# Side-chain changes in a minibinder for a Lactobacillus PAS domain protein

The starting design was an 82-residue minibinder that laid helices 3 and 4 across the strands and an adjacent helix of its target, a PAS domain-containing protein from Lactobacillus delbrueckii. All structures and outcomes described here were computed, not measured.

Target: MKKRSKQAELAKIAQSEAPIALYQSKSKQIKAIAVSKGLCELYGLPAAELKQLLEQDLFAGLHLDDQPGVQADLTSFTNRDSSGYQSIYRIKLPGQEDYVLFQAQGKFLEDTDCFLVWYTEIVDQPPAGPDHG

Starting design: MSRRRRRRRIRRFLEVLEAIGRELGVEDFEEYRRLREMLMRGELPTERTIVRFALEILRRLDGDIFAAIEAYDRLLRVLRER

Folding the sequences together gives this model.
């Protein structure tokens, strides 16, 4: 009958190797609550700096042409018009000159205004065989 | 990596995967079966394959996001052992 404390949940997220972040959607604003070790490694930033970056501009480094689509996806999700968040976009990470392709997938924690986003860098894999469409 | 170390890592990966499958009741998940088949063939999964399984858990086990995080972290730890 013991409930999991918020501190235990935040610690589990912060210590995870999965590249994830926890956000709160409140009053049409998004606050960055926690970022994981895996996300910090992906961005090359310490947690405090990464949280500040994402809270100041969730779309930091996002390719200008991708911003309207990502904004629409996020708005639909935070308005609960879709059951999950998904976007694919080009992003320039801090200190990098080249864009990379990210996939972001998110879901609200049940009965809360908090949602978790899982980030995946999409990279080309060497083909096992030459099969193109 | 030596063949002996590779076989040992595959066995450990399979043990952890099967434990997760039983604990969460996800042995019929597509990505679970895919990972298991790879291991049975002697192939070591990649991070991408582990991510796919974890995201299937996230999508299908509504209300328990931490199950997906824990599954990912447990499997990744085995993949990255020296």
């Amino acid at each position: 009958m013991k409930k999991r404390s918020k501190q235990a949940e935040l610690a589990k997220i912060a210590q995870s190797e999965a590249p994830i972040a926890l956000y709160q959607s409140k009053s049409k604003q998004i606050k960055a609550i926690a970022v994981s070790k895996g996300l910090c490694e992906l961005y090359g930033l310490p947690a405090a700096e990464l949280k500040q970056l994402l809270e100041q501009d969730l779309f930091a480094g996002l390719h200008l042409d991708d911003q309207p689509g990502v904004q629409a996806d996020l708005t639909s999700f935070t308005n609960r018009d879709s059951s999950g968040y998904q976007s694919i976009y080009r992003i320039k990470l801090p200190g990098q000159e080249d864009y990379v392709l990210f996939q972001a997938q998110g879901k609200f924690l049940e009965d809360t205004d908090c949602f978790l986003v899982w980030y995946t860098e999409i990279v080309d894999q060497p083909p096992a065989g030459p099969d193109h469409g | 990596m030596s063949r002996r170390r590779r076989r040992r890592r595959i066995r450990r990966f399979l043990e952890v995967l099967e434990a997760i499958g039983r604990e969460l009741g996800v042995e019929d998940f597509e990505e679970y079966r895919r990972l298991r088949e790879m291991l049975m063939r002697g192939e070591l999964p990649t991070e991408r394959t582990i991510v796919r399984f974890a995201l299937e858990i996230l999508r299908r086990l509504d209300g328990d996001i931490f199950a997906a995080i824990e599954a990912y972290d447990r499997l990744l730890r085995v993949l990255r052992e020296r």

On binder helix 3, A54 and L55 rested against target W118. The following loop placed D62 in a salt bridge with target K107. On helix 4, F66 and E70 met target K12, and D73 hydrogen-bonded to target S16. Mutations are always in the binder. Each variant was built from and compared with the reference, the best design up to that point.

1. The R48K, I65M, A68R variant was predicted to bind far less strongly than the starting reference. R68 brought positive charge close to target K107, a plausible source of repulsion. K48 also lost a hydrogen bond to the backbone of target V123, and M65 lost contact with target L109, so no single cause was isolated.

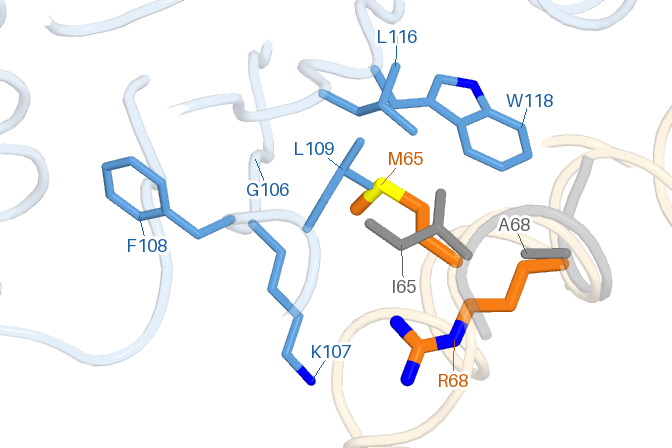
I65M and A68R near target K107, L109 and W118, with old side chains gray, new ones orange and target residues blue. These views use one predicted model apiece and draw its polar contacts as dashes; the description keeps to bonds found in a majority of the models.

2. For I69L, Y72I and D73L, predicted binding worsened greatly. I69 had touched target I20, Y72 had covered target E17, A18 and W118, and D73 had made hydrogen bonds that a leucine side chain cannot form. The variant could not be placed reliably, leaving its contacts unknown.

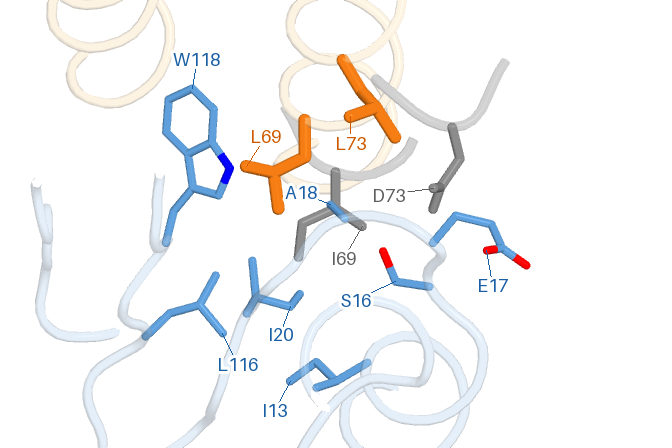
I69L and D73L with target S16, E17 and I20.

3. The R59E variant's affinity was estimated to be higher than that of the reference. Arginine had hydrogen-bonded to target K107 through the binder backbone, whereas glutamate lay against that lysine in a salt bridge, suggesting a benefit from opposite charges. The binder shifted, bringing E47 and R48 against target T120 while D62 gave up its own bridge. R59E was carried forward.

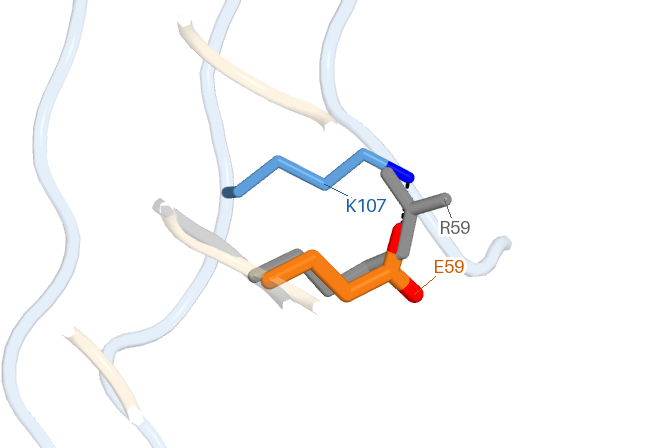
R59E beside target K107, with the old binder laid onto the new pose.

4. Following E47I, E70P and Y72H, the binder was expected to bind much more weakly. I47 still met target T120, but H72 lost the tyrosine's contact with target P19. Position 70 only grazed target K12 in either form, although proline there may have strained helix 4.

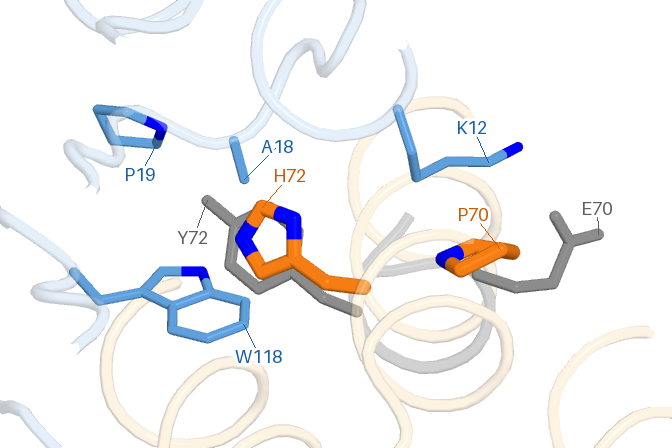
Y72H and E70P with target K12, P19 and W118.

5. With E47V, E59R and F66L, computed affinity went sharply down. Restoring arginine removed the salt bridge to target K107, probably undoing the earlier gain. The pose also shifted, V47 left target T120, and L66 kept target E9 and K12 but lost target R4 and A8.

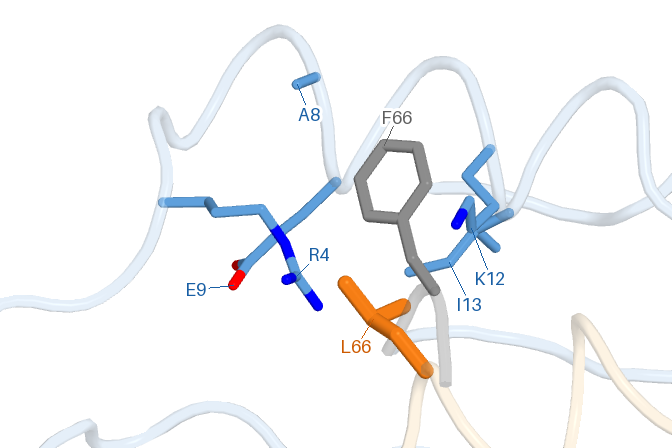
F66L with target R4, A8, E9 and K12.

6. The R48Q variant was predicted to bind about as strongly as the reference and was not kept. Glutamine stayed against target T120 but gave up the arginine's contacts with target Q103 and I122, which apparently contributed little on balance.

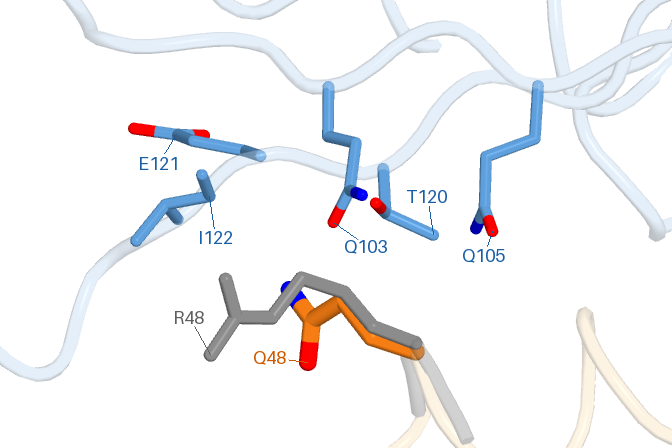
R48Q with target Q103, T120 and I122.

7. For D62P, F66R and E70Y, modelled binding worsened. P62 removed a negative charge near target E110, but any benefit was outweighed. Of the phenylalanine's partners, R66 retained only target K12, whose positive charge may have suited it poorly. Y70 found no lasting contact.

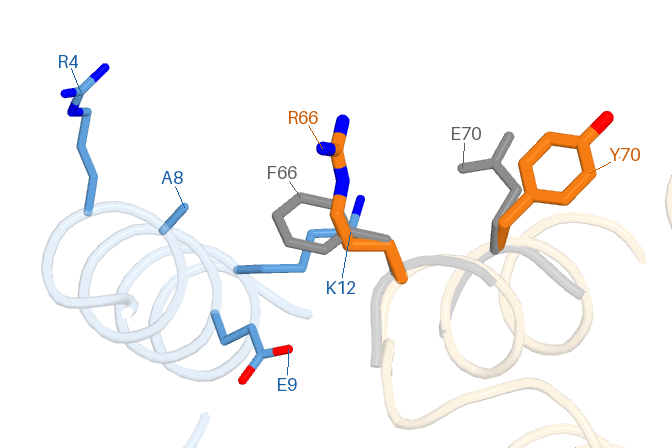
F66R and E70Y with target R4, E9 and K12.

8. The affinity of the R48Q, F66A, D73E variant was estimated to exceed that of the reference. D73 had by now only brushed target A18, but the longer E73 hydrogen-bonded to target S16 and the backbone of target E17. Q48 hydrogen-bonded to target T120, and the small A66 still touched target K12. Since R48Q alone had been neutral, the gain probably required at least one of its companions. All three were carried forward.

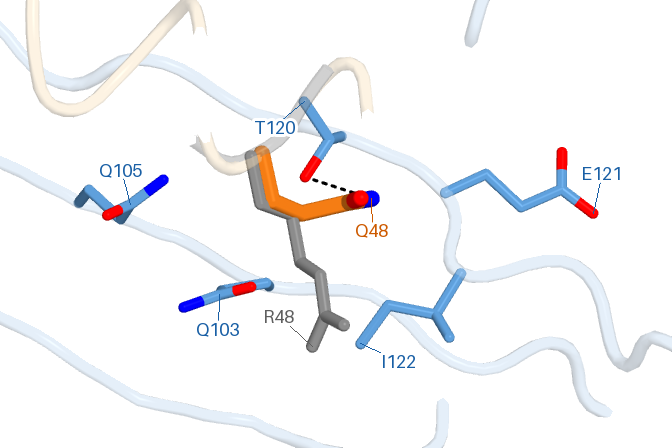
R48Q among target Q103, Q105 and T120.

9. Following A66G, A68V and E70M, predicted binding was much weaker. G66 scarcely reached target K12, and M70 lost the glutamate's salt bridge to it. V68 met target W118, as alanine had. Glycine and valine both favor helices less than alanine does, so a less stable helix 4 was one possible explanation.

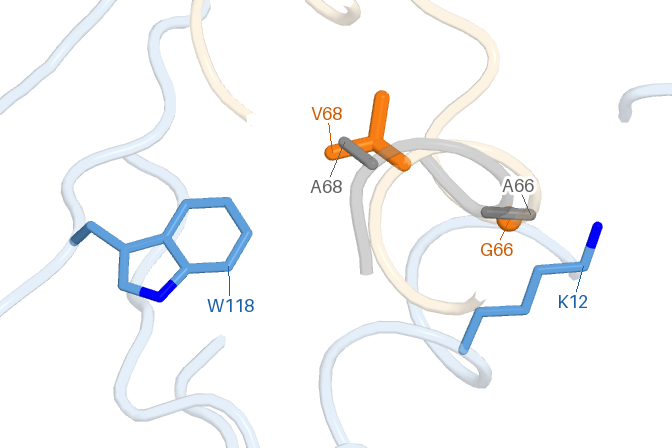
A68V and A66G with target W118 and K12.

10. With Q48L, V51N and E59D, computed affinity fell steeply. L48 could not keep the hydrogen bond to target T120. N51 formed one instead, but lost target Q105 and set a polar amide against target W118, perhaps a poor exchange for valine. D59 preserved the salt bridge to target K107.

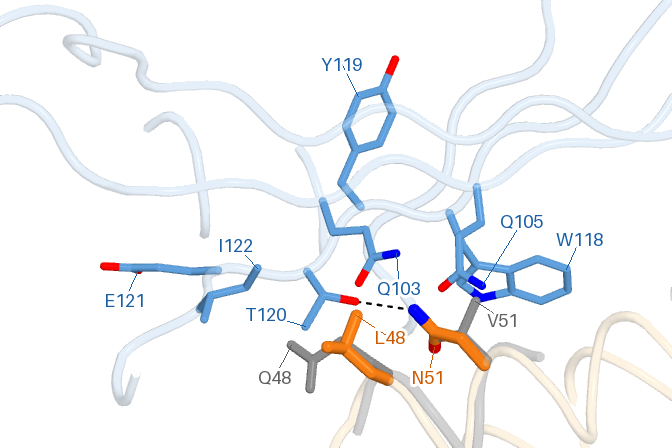
Q48L and V51N with target Q105, W118 and T120.

11. The T49E, E70D, L76V variant was predicted to bind more strongly and became the reference. Positions 49 and 76 had no persistent target contact before or after, and D70 lost the salt bridge to target K12. Although L55 gained contact with target G106, the contacts did not readily explain the improvement.

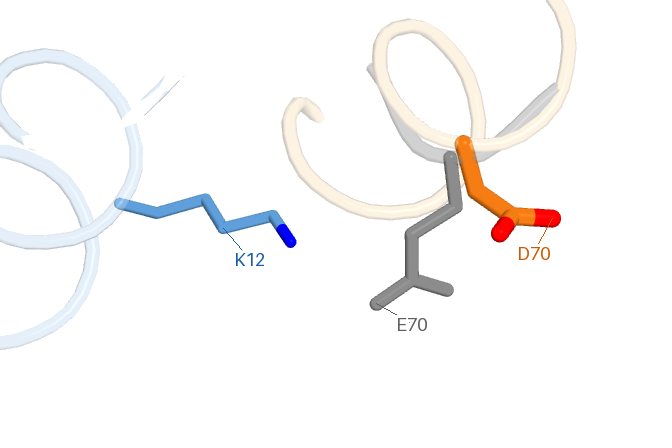
E70D with target K12.

12. For L55P, modelled binding worsened severely. Leucine had spanned target Q105, G106, K107 and W118, whereas proline reached only the tryptophan and probably distorted helix 3. The binder moved, and Q48 lost its hydrogen bonds to target Q105 and T120.

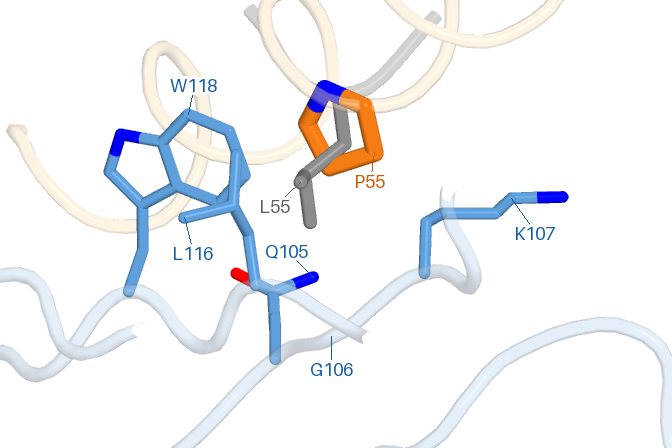
L55P with target Q105, G106, K107 and W118.

13. The affinity of the R7N, V51Q, D62K variant was estimated to be far below that of the reference. Q51 hydrogen-bonded to target T120 and the backbone of target Y119, while Q48 lost its hydrogen bonds, suggesting competition between the glutamines. K62 touched target E110 but lost a backbone hydrogen bond to target R4. Position 7 remained out of contact.

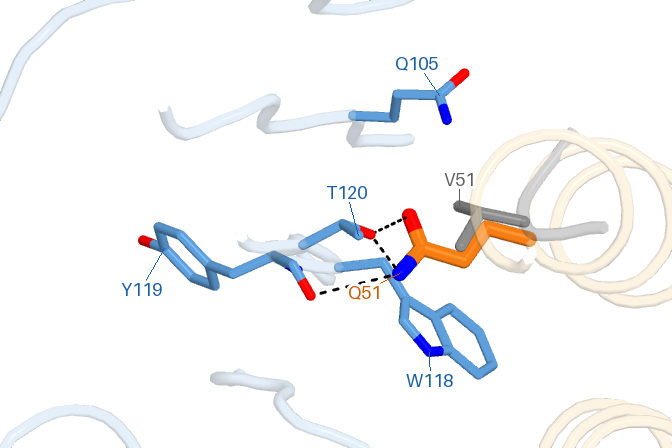
V51Q with target W118, Y119 and T120.

14. Following L44D, Q48A and L55M, the binder was expected to bind far more weakly. M55 kept the leucine's partners, and D44 lost only a glancing contact with target P127. A48 barely reached the target strands and lacked the glutamine's hydrogen bonds, making it the likeliest cause, though it was not tested alone.

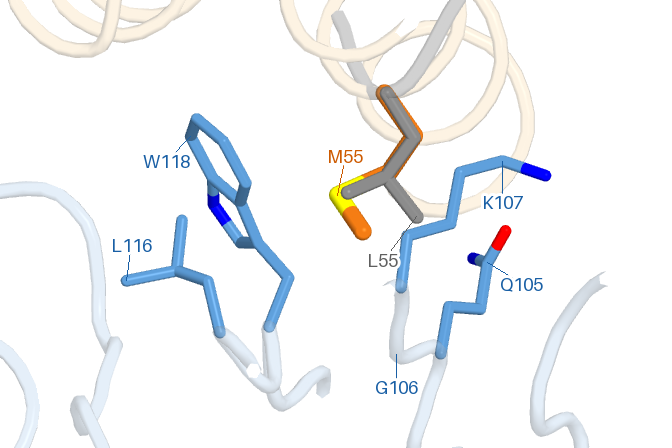
L55M with target Q105, K107 and W118.

15. With E43Q, computed affinity stayed about level. Neither side chain at this loop position engaged the target consistently, which probably explained why removing the charge mattered little. The reference was retained.

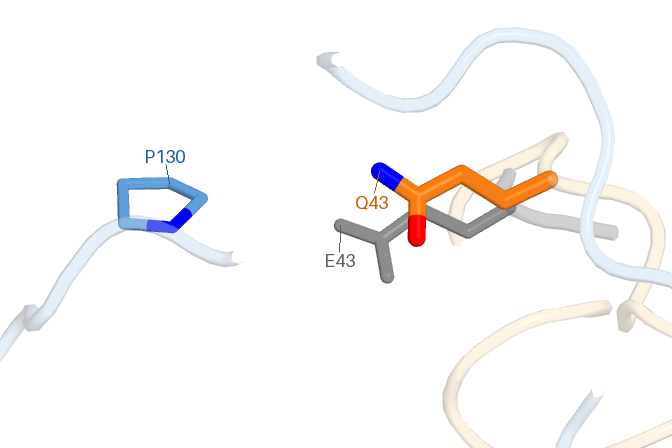
E43Q with target P130.

16. The R41F, L55F, E73D variant was predicted to bind far less strongly than the reference. Position 41 remained out of contact, and D73 kept the hydrogen bonds to target S16 and E17. F55 lost target K107, and its bulk may have caused the accompanying shift, in which Q48 lost its hydrogen bonds. A new salt bridge from R80 to target E17 did not compensate.

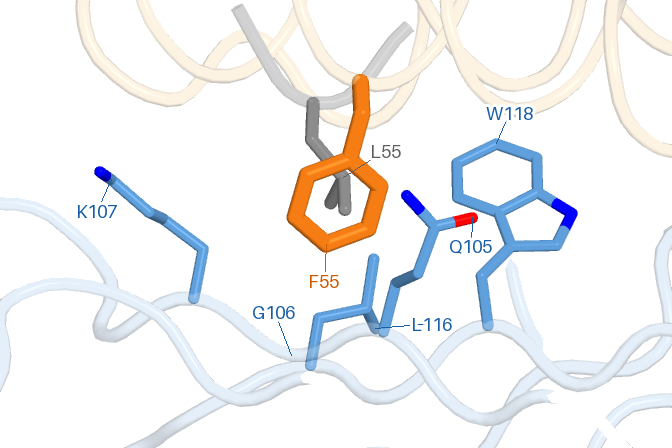
L55F with target Q105, K107 and W118.

17. For R52E, L58M and D62E, modelled binding held roughly steady. E52 gained a hydrogen bond to target Q105, and M58 added contact with target K107. E62 lost both a backbone hydrogen bond to target R4 and its proximity to the like-charged target E110. These effects may have been small or offsetting, and the reference stood.

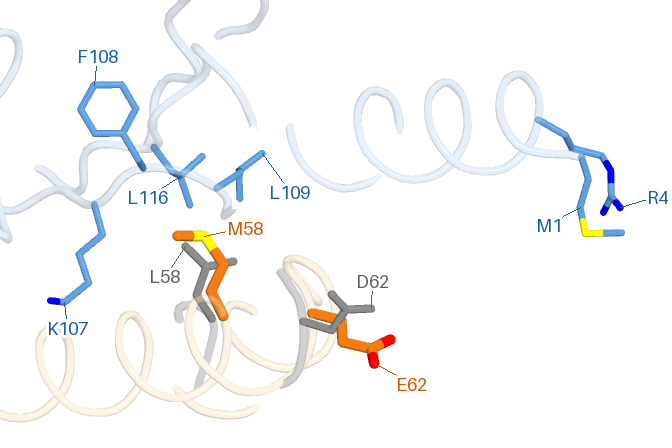
L58M and D62E with target R4, K107, L109 and L116.

18. The I69V variant's affinity was estimated to be close to that of the reference. Valine kept target K12 and exchanged target S16 and I20 for target W118, suggesting that either branched hydrophobic residue could serve. The mutation was not kept.

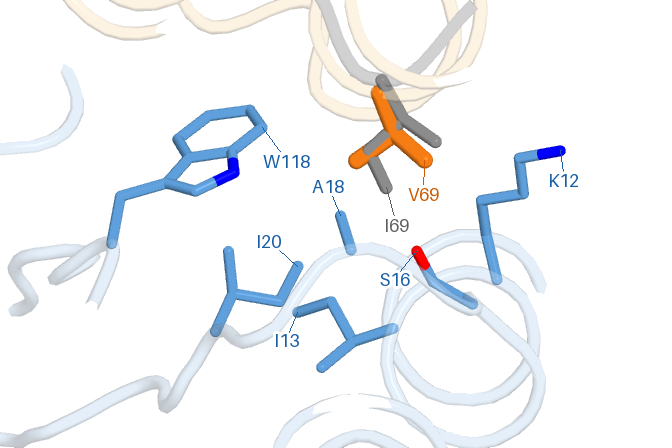
I69V with target K12, S16, I20 and W118.

19. Following L44M, L55W and E73K, predicted binding was much weaker. M44 made no lasting contact. W55 kept the leucine's partners, but the pose shifted, perhaps to accommodate the large ring, and Q48 again lost its hydrogen bonds. K73 also gave up the glutamate's hydrogen bonds to target S16 and E17.

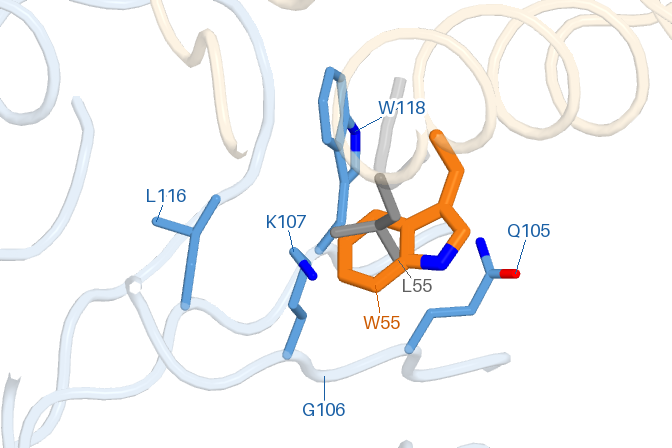
L55W with target Q105, G106, K107 and W118.

The best design overall was variant 11, which carried R48Q, T49E, R59E, F66A, E70D, D73E and L76V. It had a confidently modelled interface and was predicted to bind far better than the starting design.

Final design: MSRRRRRRRIRRFLEVLEAIGRELGVEDFEEYRRLREMLMRGELPTEQEIVRFALEILERLDGDIAAAIDAYERLVRVLRER

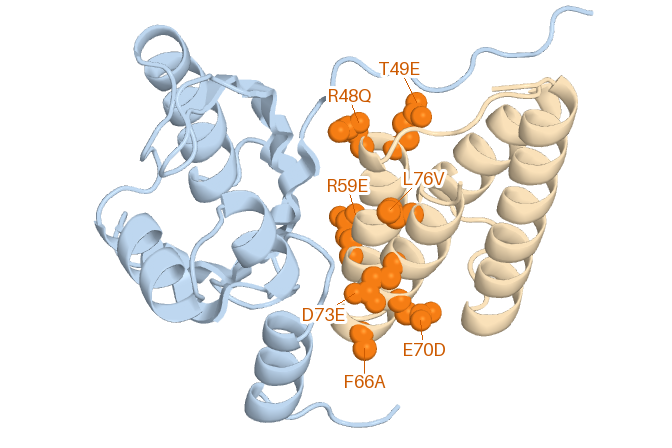
The final complex, with the target pale blue, the binder pale orange and side chains that differ from the start as orange spheres.

The predictions favored a hydrophobic center in which binder V51, A54, L55, A68 and Y72 surrounded target W118, flanked by L58, I65 and isoleucine or valine at 69. Around it they favored polar partners: glutamine at 48 for target T120, glutamate at 59 for target K107, and glutamate at 73 for target S16 and the backbone of target E17. Only the benefit at 59 was shown by a single mutation. Alanine sufficed at 66, and the salt bridge from 70 was dispensable.

The predictions disfavored proline in the interface helices and, on the less certain evidence of combined mutations, aromatic residues at 55, polar residues at 51, glycine at 66, and positive charge facing target K107 or K12. Above all, they favored keeping helix 3 seated on the target strands, with L55 in place and the polar contacts of Q48 and E59 intact.